Substitutions in a nanobody against ribosome-binding factor A

The target is ribosome-binding factor A from the FCB group: MNPRRTQQIANRIQMLVSEILQREISDPRLNTLVVNRVELARDGSFARVYVSSYQTDIDADDVQKVLKKASGFIRKNLAGKLDMRIVPALRFQWDNSVKEGEEILSAIRKLNAEES

The starting nanobody, numbered sequentially like the target, is: QVQLVETGGGLVQAGGSLRLSCAASGRTSGIMMMAWFRQAPGTEREFVALISYFDYTVYADSVKGRFVISRDNDKNMAYLQMNSLKSEDTAIYYCGARKKGRGSLGISPSEYDYWGQGTQVTVSS

Co-folded model of the target and the binder:
Amino acid sequence: MNPRRTQQIANRIQMLVSEILQREISDPRLNTLVVNRVELARDGSFARVYVSSYQTDIDADDVQKVLKKASGFIRKNLAGKLDMRIVPALRFQWDNSVKEGEEILSAIRKLNAEES
Amino acid sequence: QVQLVETGGGLVQAGGSLRLSCAASGRTSGIMMMAWFRQAPGTEREFVALISYFDYTVYADSVKGRFVISRDNDKNMAYLQMNSLKSEDTAIYYCGARKKGRGSLGISPSEYDYWGQGTQVTVSS
Repeated sequence: MNPRRTQQIANRIQMLVSEILQREISDPRLNTLVVNRVELARDGSFARVYVSSYQTDIDADDVQKVLKKASGFIRKNLAGKLDMRIVPALRFQWDNSVKEGEEILSAIRKLNAEES
Repeated sequence: QVQLVETGGGLVQAGGSLRLSCAASGRTSGIMMMAWFRQAPGTEREFVALISYFDYTVYADSVKGRFVISRDNDKNMAYLQMNSLKSEDTAIYYCGARKKGRGSLGISPSEYDYWGQGTQVTVSS
């Protein structure tokens, strides 16, 4: 697997999903979401899409339910804009508390330091 | 293009109920927002309710708790259930639709690209 290719595709998915949410969907539970990052599986079979919202009164469970209903629509739009033979399945994940984010970033920094 | 046709208007006694339907035909794929507006003689077209493709709803304060908007995406239909009707609800009711997402949901008639011809609702005392 080519890690550079994987990261390039993940970055493109992040941009395209952000555009789809903003331009193709009028639902404020979805069109105000921020796509924080995308993790693409090495075989391209699925992409984990991390999202959050600036809106403090949004119920994350409700947003995830709506995203599940919309996932087919989003993937279909993505397929028309992505130049891959196999379009990855989208797995949306709510970007939870600062505590969870800090643990992920700490682990990533630790792994990168060990590899240098 | 998209054509919208409203049905279900009529004369009803105060306190009664009525259900409006809006049928969309033509190139209906991608209709993201559907809404109901109303206009009484001598007034501007007034927002009543909107619904997104994924069932997010907003209501005018004057109808909250009395009116319920819904939609059936497979049938390209929107519905407005009007309960506890008052004489002040007398108006021509218009169905509006738009295909593209925009920043705010917009309660202005200018936010909608397609309109029906309207259906009269008359509430008698």

All structures and outcomes here are computed, and none is confirmed by experiment.

Does p.Gly103Ala improve this binder's predicted affinity? Prediction: No, affinity is steady. Glycine and alanine alike only graze target Asn31 from CDR3, so the extra methyl seems to add little. The starting design remains the template, the best design so far.

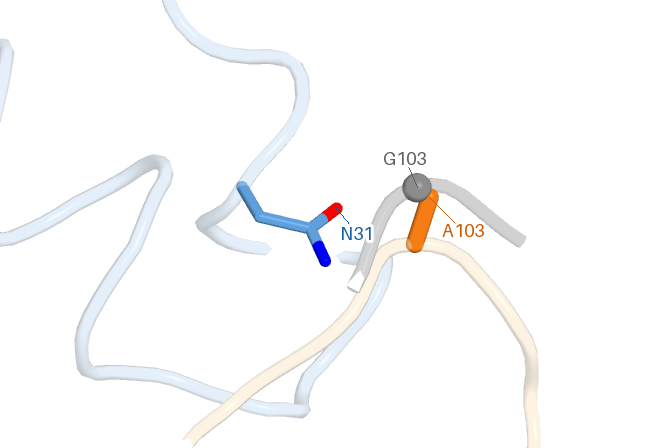
p.Gly103Ala beside target Asn31, with old side chains gray, new ones orange and target residues blue. Here and below, any dashes link polar atoms that lie close in one sampled model; some don't hold up in repeat predictions, and the text doesn't count them.

Does the p.Gly101Tyr variant lose modelled affinity? Prediction: Yes, affinity is lost. Gly101 in CDR3 forms a backbone-to-backbone hydrogen bond with target Arg23, whereas the variant cannot be placed reliably. A bulky ring may obstruct that close approach. The template stays.

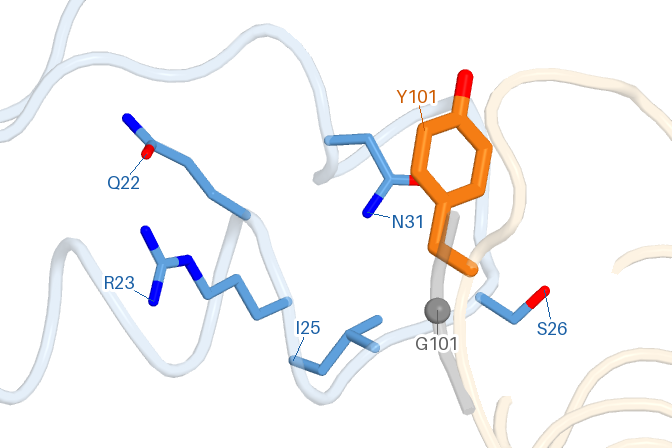
p.Gly101Tyr with target Gln22, Arg23, Ile25, Ser26 and Asn31.

Does p.Met32Tyr + p.Asp55Gly + p.Tyr56Phe + p.Arg98Ile damage the modelled interface? Prediction: Yes, binding likely suffers badly. In the template, Met32 rests on target Ile25 and Phe73, Asp55 forms a salt bridge with target Lys69, Tyr56 lies against target Pro28 and Arg29, and Arg98 brushes target Ser26. Glycine cannot keep the salt bridge, but with no dependable pose, no single substitution can be blamed. All are dropped.

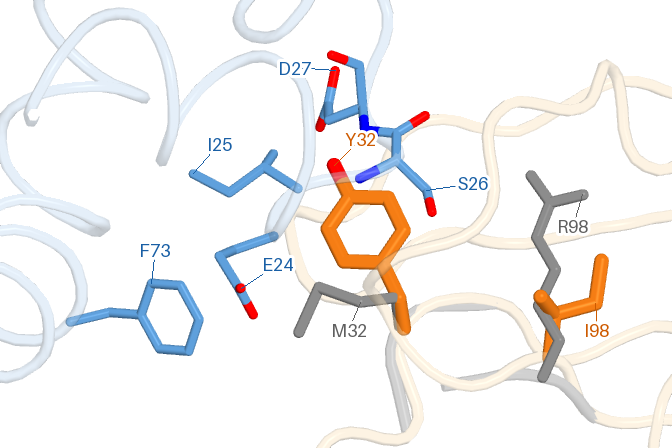
p.Met32Tyr and p.Arg98Ile, overlaid on the template's pose, near target Glu24 to Asp27 and Phe73.

I need a binder predicted to be at least as good as the template. Does p.Ile31Ala + p.Lys100Pro clear that bar? Prediction: Yes, and surpasses it. In CDR1, Ile31 has no lasting contact, but Ala31 makes backbone-to-backbone hydrogen bonds with target Glu24 and Ser26 and nestles against Ile25 and Phe73. In CDR3, Lys100 skims target Arg23 and Ser26, while Pro100 lies along Arg23 to Ser26.

Binder Met32 leaves target Phe73, and binder Arg102 gains a backbone hydrogen bond to target Asn31. Compact side chains plausibly let both loops settle closer, though the credit is shared. This becomes the template.

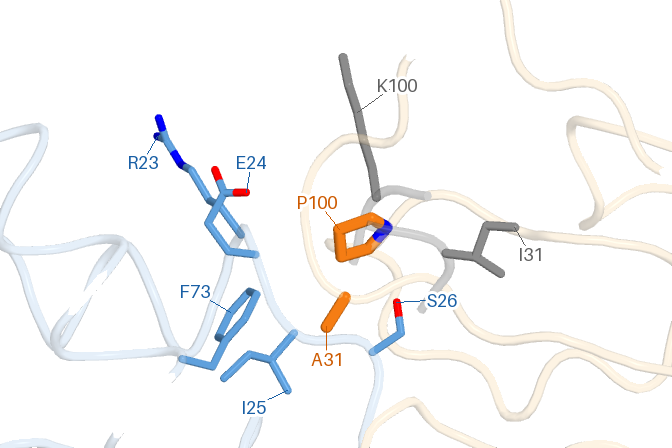
p.Lys100Pro and p.Ile31Ala with target Arg23 to Ser26 and Phe73.

Is it true, as my colleague thinks, that p.Arg98Gln weakens predicted binding? Prediction: No, it binds more strongly. Both CDR3 residues merely brush target Ser26, while binder Pro100 loses target Arg23 and binder Arg102 loses its bond to target Asn31. The contacts do not explain the gain. Gln98 joins the template.

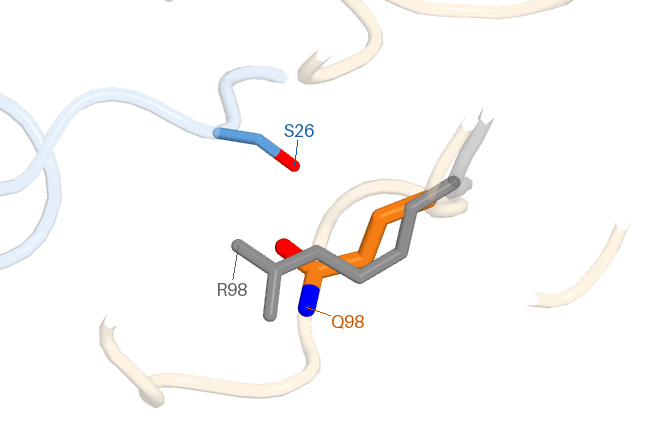
p.Arg98Gln beside target Ser26.

Could you tell me whether p.Tyr53Leu + p.Tyr56Glu + p.Gln98Tyr + p.Gly101Gln improves predicted affinity? Prediction: No, affinity drops sharply. The template's CDR2 tyrosines cover target Phe73 (Tyr53) and Pro28 and Arg29 (Tyr56), while Gln98 and Gly101 touch the target only lightly. The variant finds no convincing pose. Losing both rings may matter, but this step cannot separate the causes. The template stays.

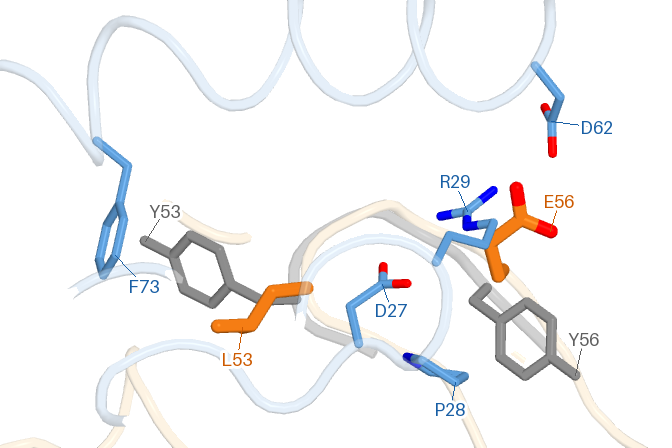
p.Tyr56Glu and p.Tyr53Leu, overlaid on the template's pose, with target Asp27 to Arg29, Asp62 and Phe73.

Does the p.Ser29Asn + p.Ala31Ile variant lose computed affinity? Prediction: Yes, a great deal. The pose shifts, and binder position 29 grazes target Lys76 instead of Glu24. Ile31 keeps none of alanine's hydrogen bonds or packing. Binder Met32 regains target Phe73, but binder Pro100 leaves target Glu24 and Ile25, and binder Lys99 loses a backbone hydrogen bond to target Ser26. Branched isoleucine may be too large here, although Asn29 could contribute. Neither is kept.

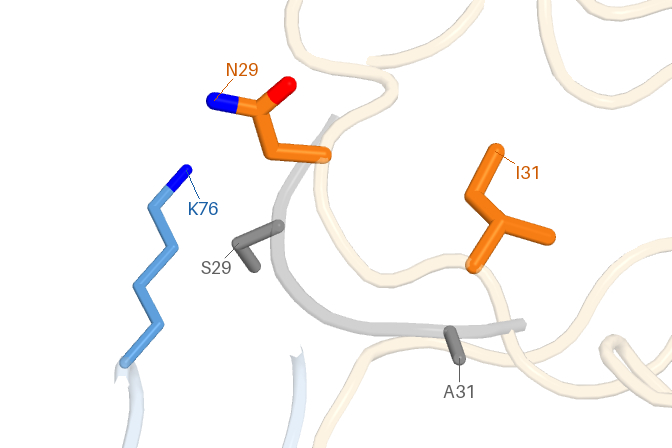
p.Ala31Ile and p.Ser29Asn with target Lys76, the old binder overlaid on the new pose.

Does p.Phe54Met harm the modelled interface? Prediction: Yes, binding likely suffers severely. From CDR2, Phe54 reaches target loop residues Ile25 and Leu30 and helix residues Val66, Ala70 and Phe73. Methionine keeps Val66, Ala70 and a backbone hydrogen bond to target Arg29, and adds Asp27, but loses Ile25, Leu30 and Phe73. A slender, flexible chain apparently cannot fill this hydrophobic patch as a broad ring does. Phe54 stays.

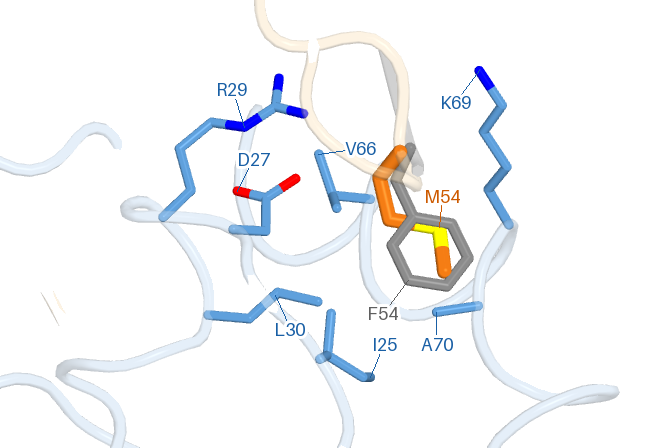
p.Phe54Met among target Ile25, Asp27, Arg29, Leu30, Val66, Lys69 and Ala70.

Is p.Met33Gln + p.Phe54Leu expected to match the template at least? Prediction: No, it falls far short. Met33 in CDR1 leans on target Ser26 and Phe54 fills the hydrophobic patch, but the variant has no trustworthy pose. This fits a need for the ring, though the more polar Gln33 may also cost something. Both are discarded.

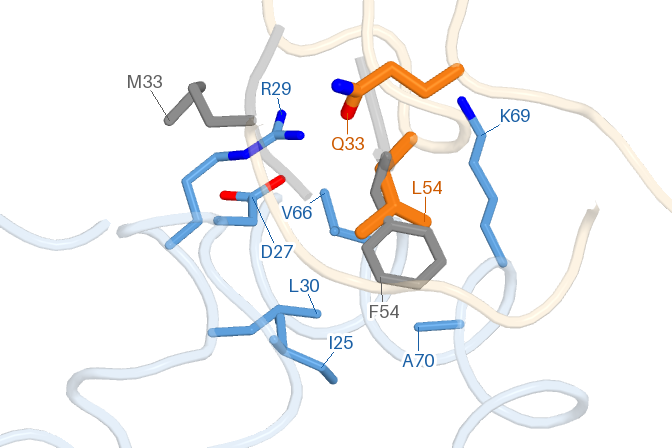
p.Phe54Leu and p.Met33Gln with target Ile25, Asp27, Arg29, Leu30, Val66, Lys69 and Ala70.

My colleague expects p.Ser52Asp to bind more poorly than the template. Is that so? Prediction: Yes, much more poorly. Ser52 in CDR2 sits against target Asp27 and hydrogen-bonds to it, whereas the variant cannot be positioned with confidence. Aspartate probably replaces a hydrogen-bond donor with a repelling negative charge. Ser52 stays.

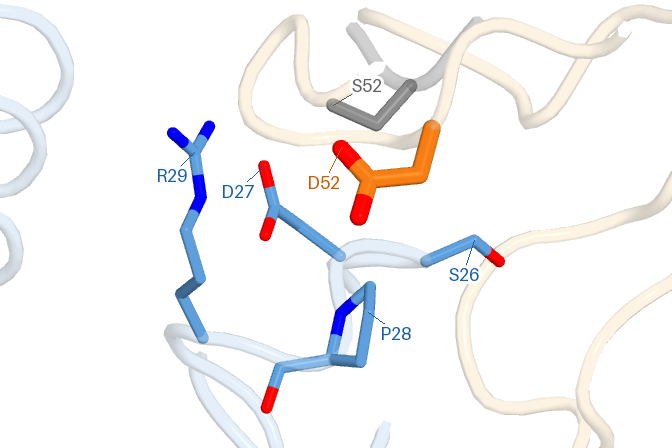
p.Ser52Asp, overlaid on the template's pose, beside target Ser26 to Arg29.

Does p.Leu105Val + p.Ile107Leu raise predicted affinity? Prediction: Yes, affinity improves. In this template, Leu105 of CDR3 has no consistent contact, but Val105 meets the nonpolar ring of target Pro28. Position 107 stays clear of the target with either residue. The new packing may help, though valine is not tested alone. Both enter the template.

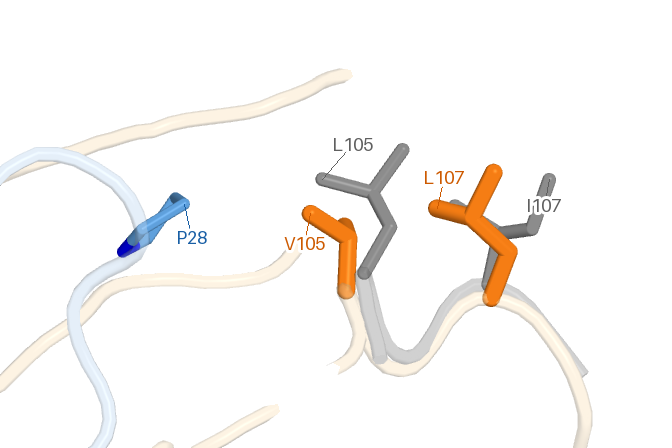
p.Leu105Val and p.Ile107Leu with target Pro28.

Does the p.Pro100Ser variant give up modelled affinity? Prediction: Yes, affinity is lost. Pro100 presses against target Glu24 and Ile25. Serine keeps Glu24 and hydrogen-bonds to its backbone, but releases Ile25. Binder Gly101 and Arg102 also gain backbone hydrogen bonds to target Arg23, Ser26 and Asn31. Proline's packing and rigidity seem worth more than these polar gains, and it stays.

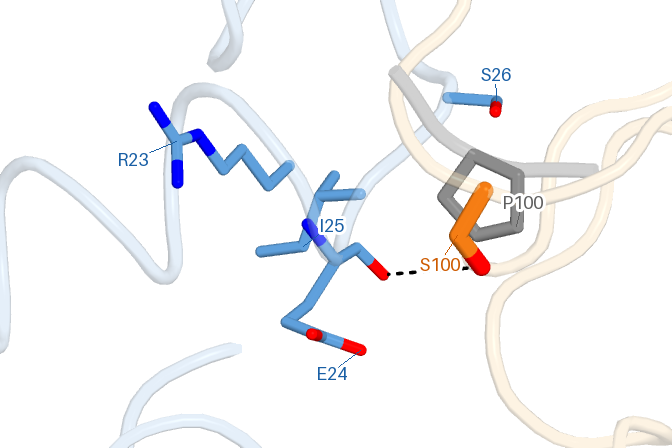
p.Pro100Ser with target Arg23 to Ser26.

Would you be able to tell me whether p.Ser29Phe + p.Val58Lys damages the predicted interface? Prediction: No, binding likely holds. Neither position, in CDR1 and CDR2 respectively, engages the target steadily before or after, which may explain the tolerance. The template is unchanged.

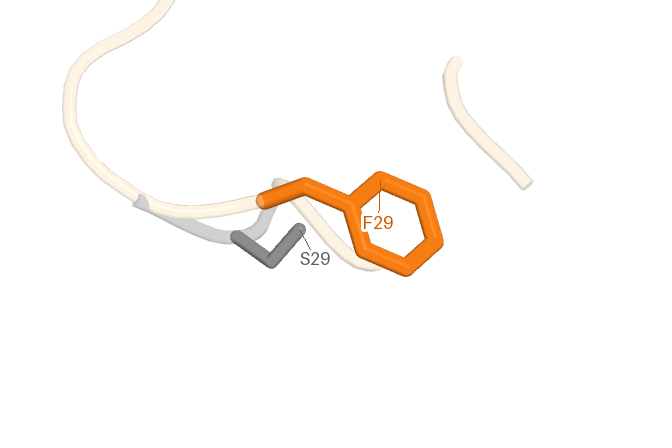
p.Ser29Phe, with no target residue near enough to draw.

Does p.Ser29Phe + p.Lys99Val + p.Arg102Gly + p.Ser108Arg at least equal the template in predicted binding? Prediction: Yes, and exceeds it. Valine, like lysine, only skims target Ser26, and the other positions make no stable contact before or after. Elsewhere, binder Tyr53 gains packing against target Phe73, and binder Pro100 against target Ser26. The benefit may be indirect, through loop shape, and cannot be assigned to one substitution. This becomes the template.

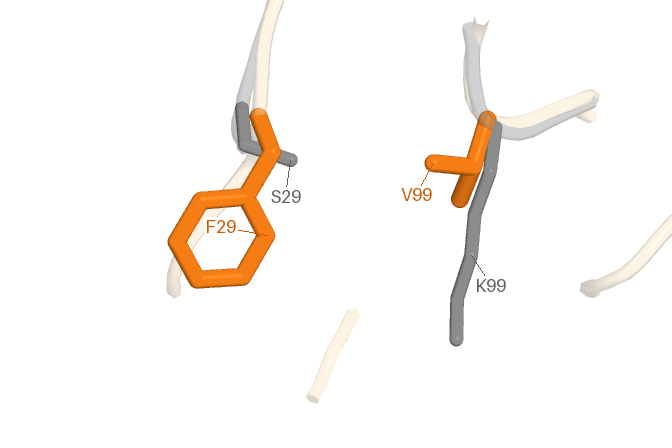
p.Lys99Val and p.Ser29Phe, with no target residue in drawing range.

Does p.Tyr53Ile + p.Tyr56Arg weaken computed binding, as my colleague suspects? Prediction: Yes, greatly. Tyr53 rests on target Phe73 and Tyr56 on target Pro28 and Arg29, and without them no reliable pose emerges. Flat aromatic faces probably suit these surfaces, though neither tyrosine is replaced alone. Both stay.

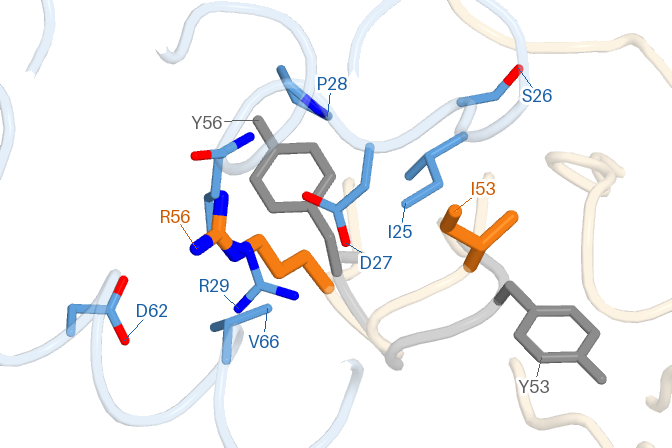
p.Tyr56Arg and p.Tyr53Ile, overlaid on the template's pose, with target Ile25 to Arg29, Asp62 and Val66.

I'd be obliged if you could tell me whether p.Pro100Lys improves modelled affinity. Prediction: No, affinity drops. Proline lies along target Glu24, Ile25 and Ser26, while lysine only glances off Arg23 and Ser26. Binder Tyr53 loses target Phe73, although binder Phe54 gains target Val66 and binder Gln98 gains a backbone hydrogen bond to target Ser26. As with serine, the result suggests that a compact, rigid ring fits best. Pro100 remains.

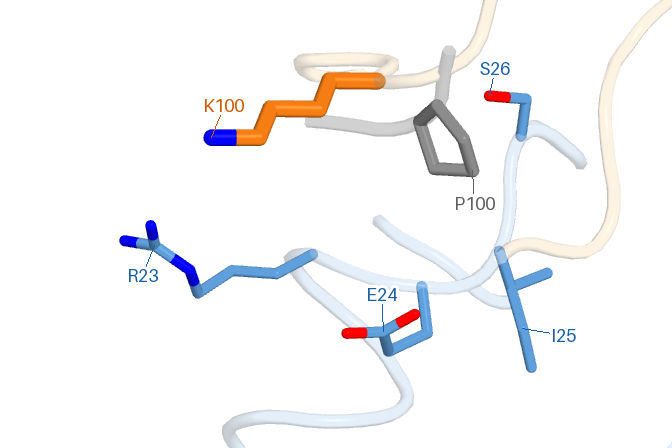
p.Pro100Lys with target Arg23 to Ser26.

Does the p.Ala31Thr + p.Phe54Met variant lose predicted affinity? Prediction: Yes, heavily. The template's Ala31 bonds to the backbone of target Glu24 and Ser26, and its Phe54 spans the hydrophobic patch. The variant's placement is uncertain. Met54 is already costly alone, so threonine's share is unknown. Neither is adopted.

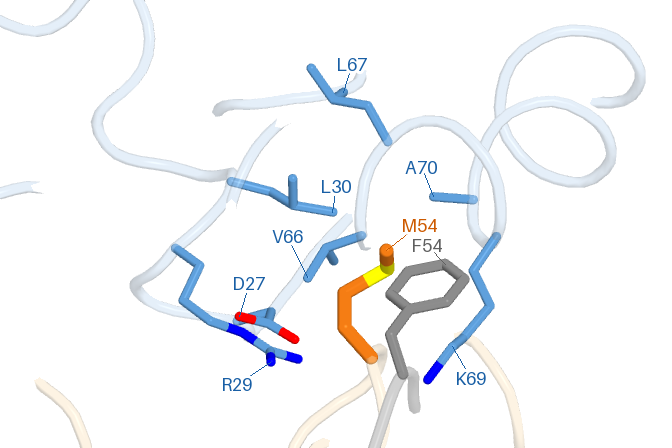
p.Phe54Met, overlaid on the template's pose, among target Asp27, Arg29, Leu30, Val66, Leu67, Lys69 and Ala70.

The best design overall carries p.Ser29Phe + p.Ile31Ala + p.Arg98Gln + p.Lys99Val + p.Lys100Pro + p.Arg102Gly + p.Leu105Val + p.Ile107Leu + p.Ser108Arg. It has a confidently modelled interface and is predicted to bind far better than the start: QVQLVETGGGLVQAGGSLRLSCAASGRTFGAMMMAWFRQAPGTEREFVALISYFDYTVYADSVKGRFVISRDNDKNMAYLQMNSLKSEDTAIYYCGAQVPGGGSVGLRPSEYDYWGQGTQVTVSS

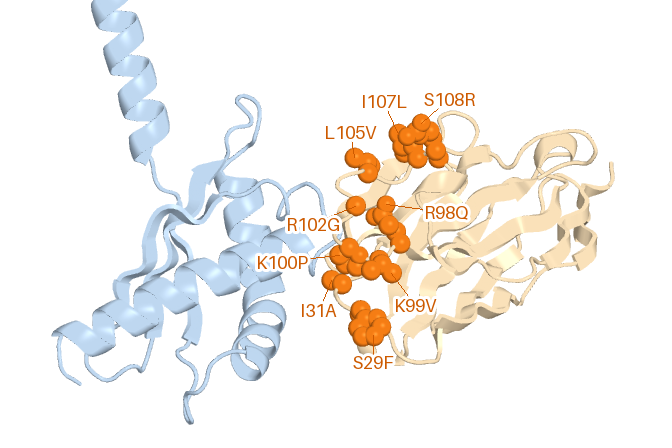
The final complex, target pale blue and binder pale orange, with substituted side chains as orange spheres.

The predictions favor a binder that hugs the target's Glu24 to Leu30 loop and covers the neighboring helix around Ala70 and Phe73. On the binder, they favor an aromatic Phe54 bridging loop and helix, a small neutral donor at Ser52 facing target Asp27, and a rigid Pro100 along target Glu24 to Ser26. Gln98, which ends up hydrogen-bonded to target Ser26, is preferred to arginine. Substitutions made only in combination also point to a small Ala31 for backbone pairing, Met33 against target Ser26, and aromatic rings at 53 and 56.

They disfavor a negative charge at binder position 52, methionine at 54, serine or lysine at 100, and bulk at 101 and probably 31. Extra hydrogen bonds need not repay lost packing.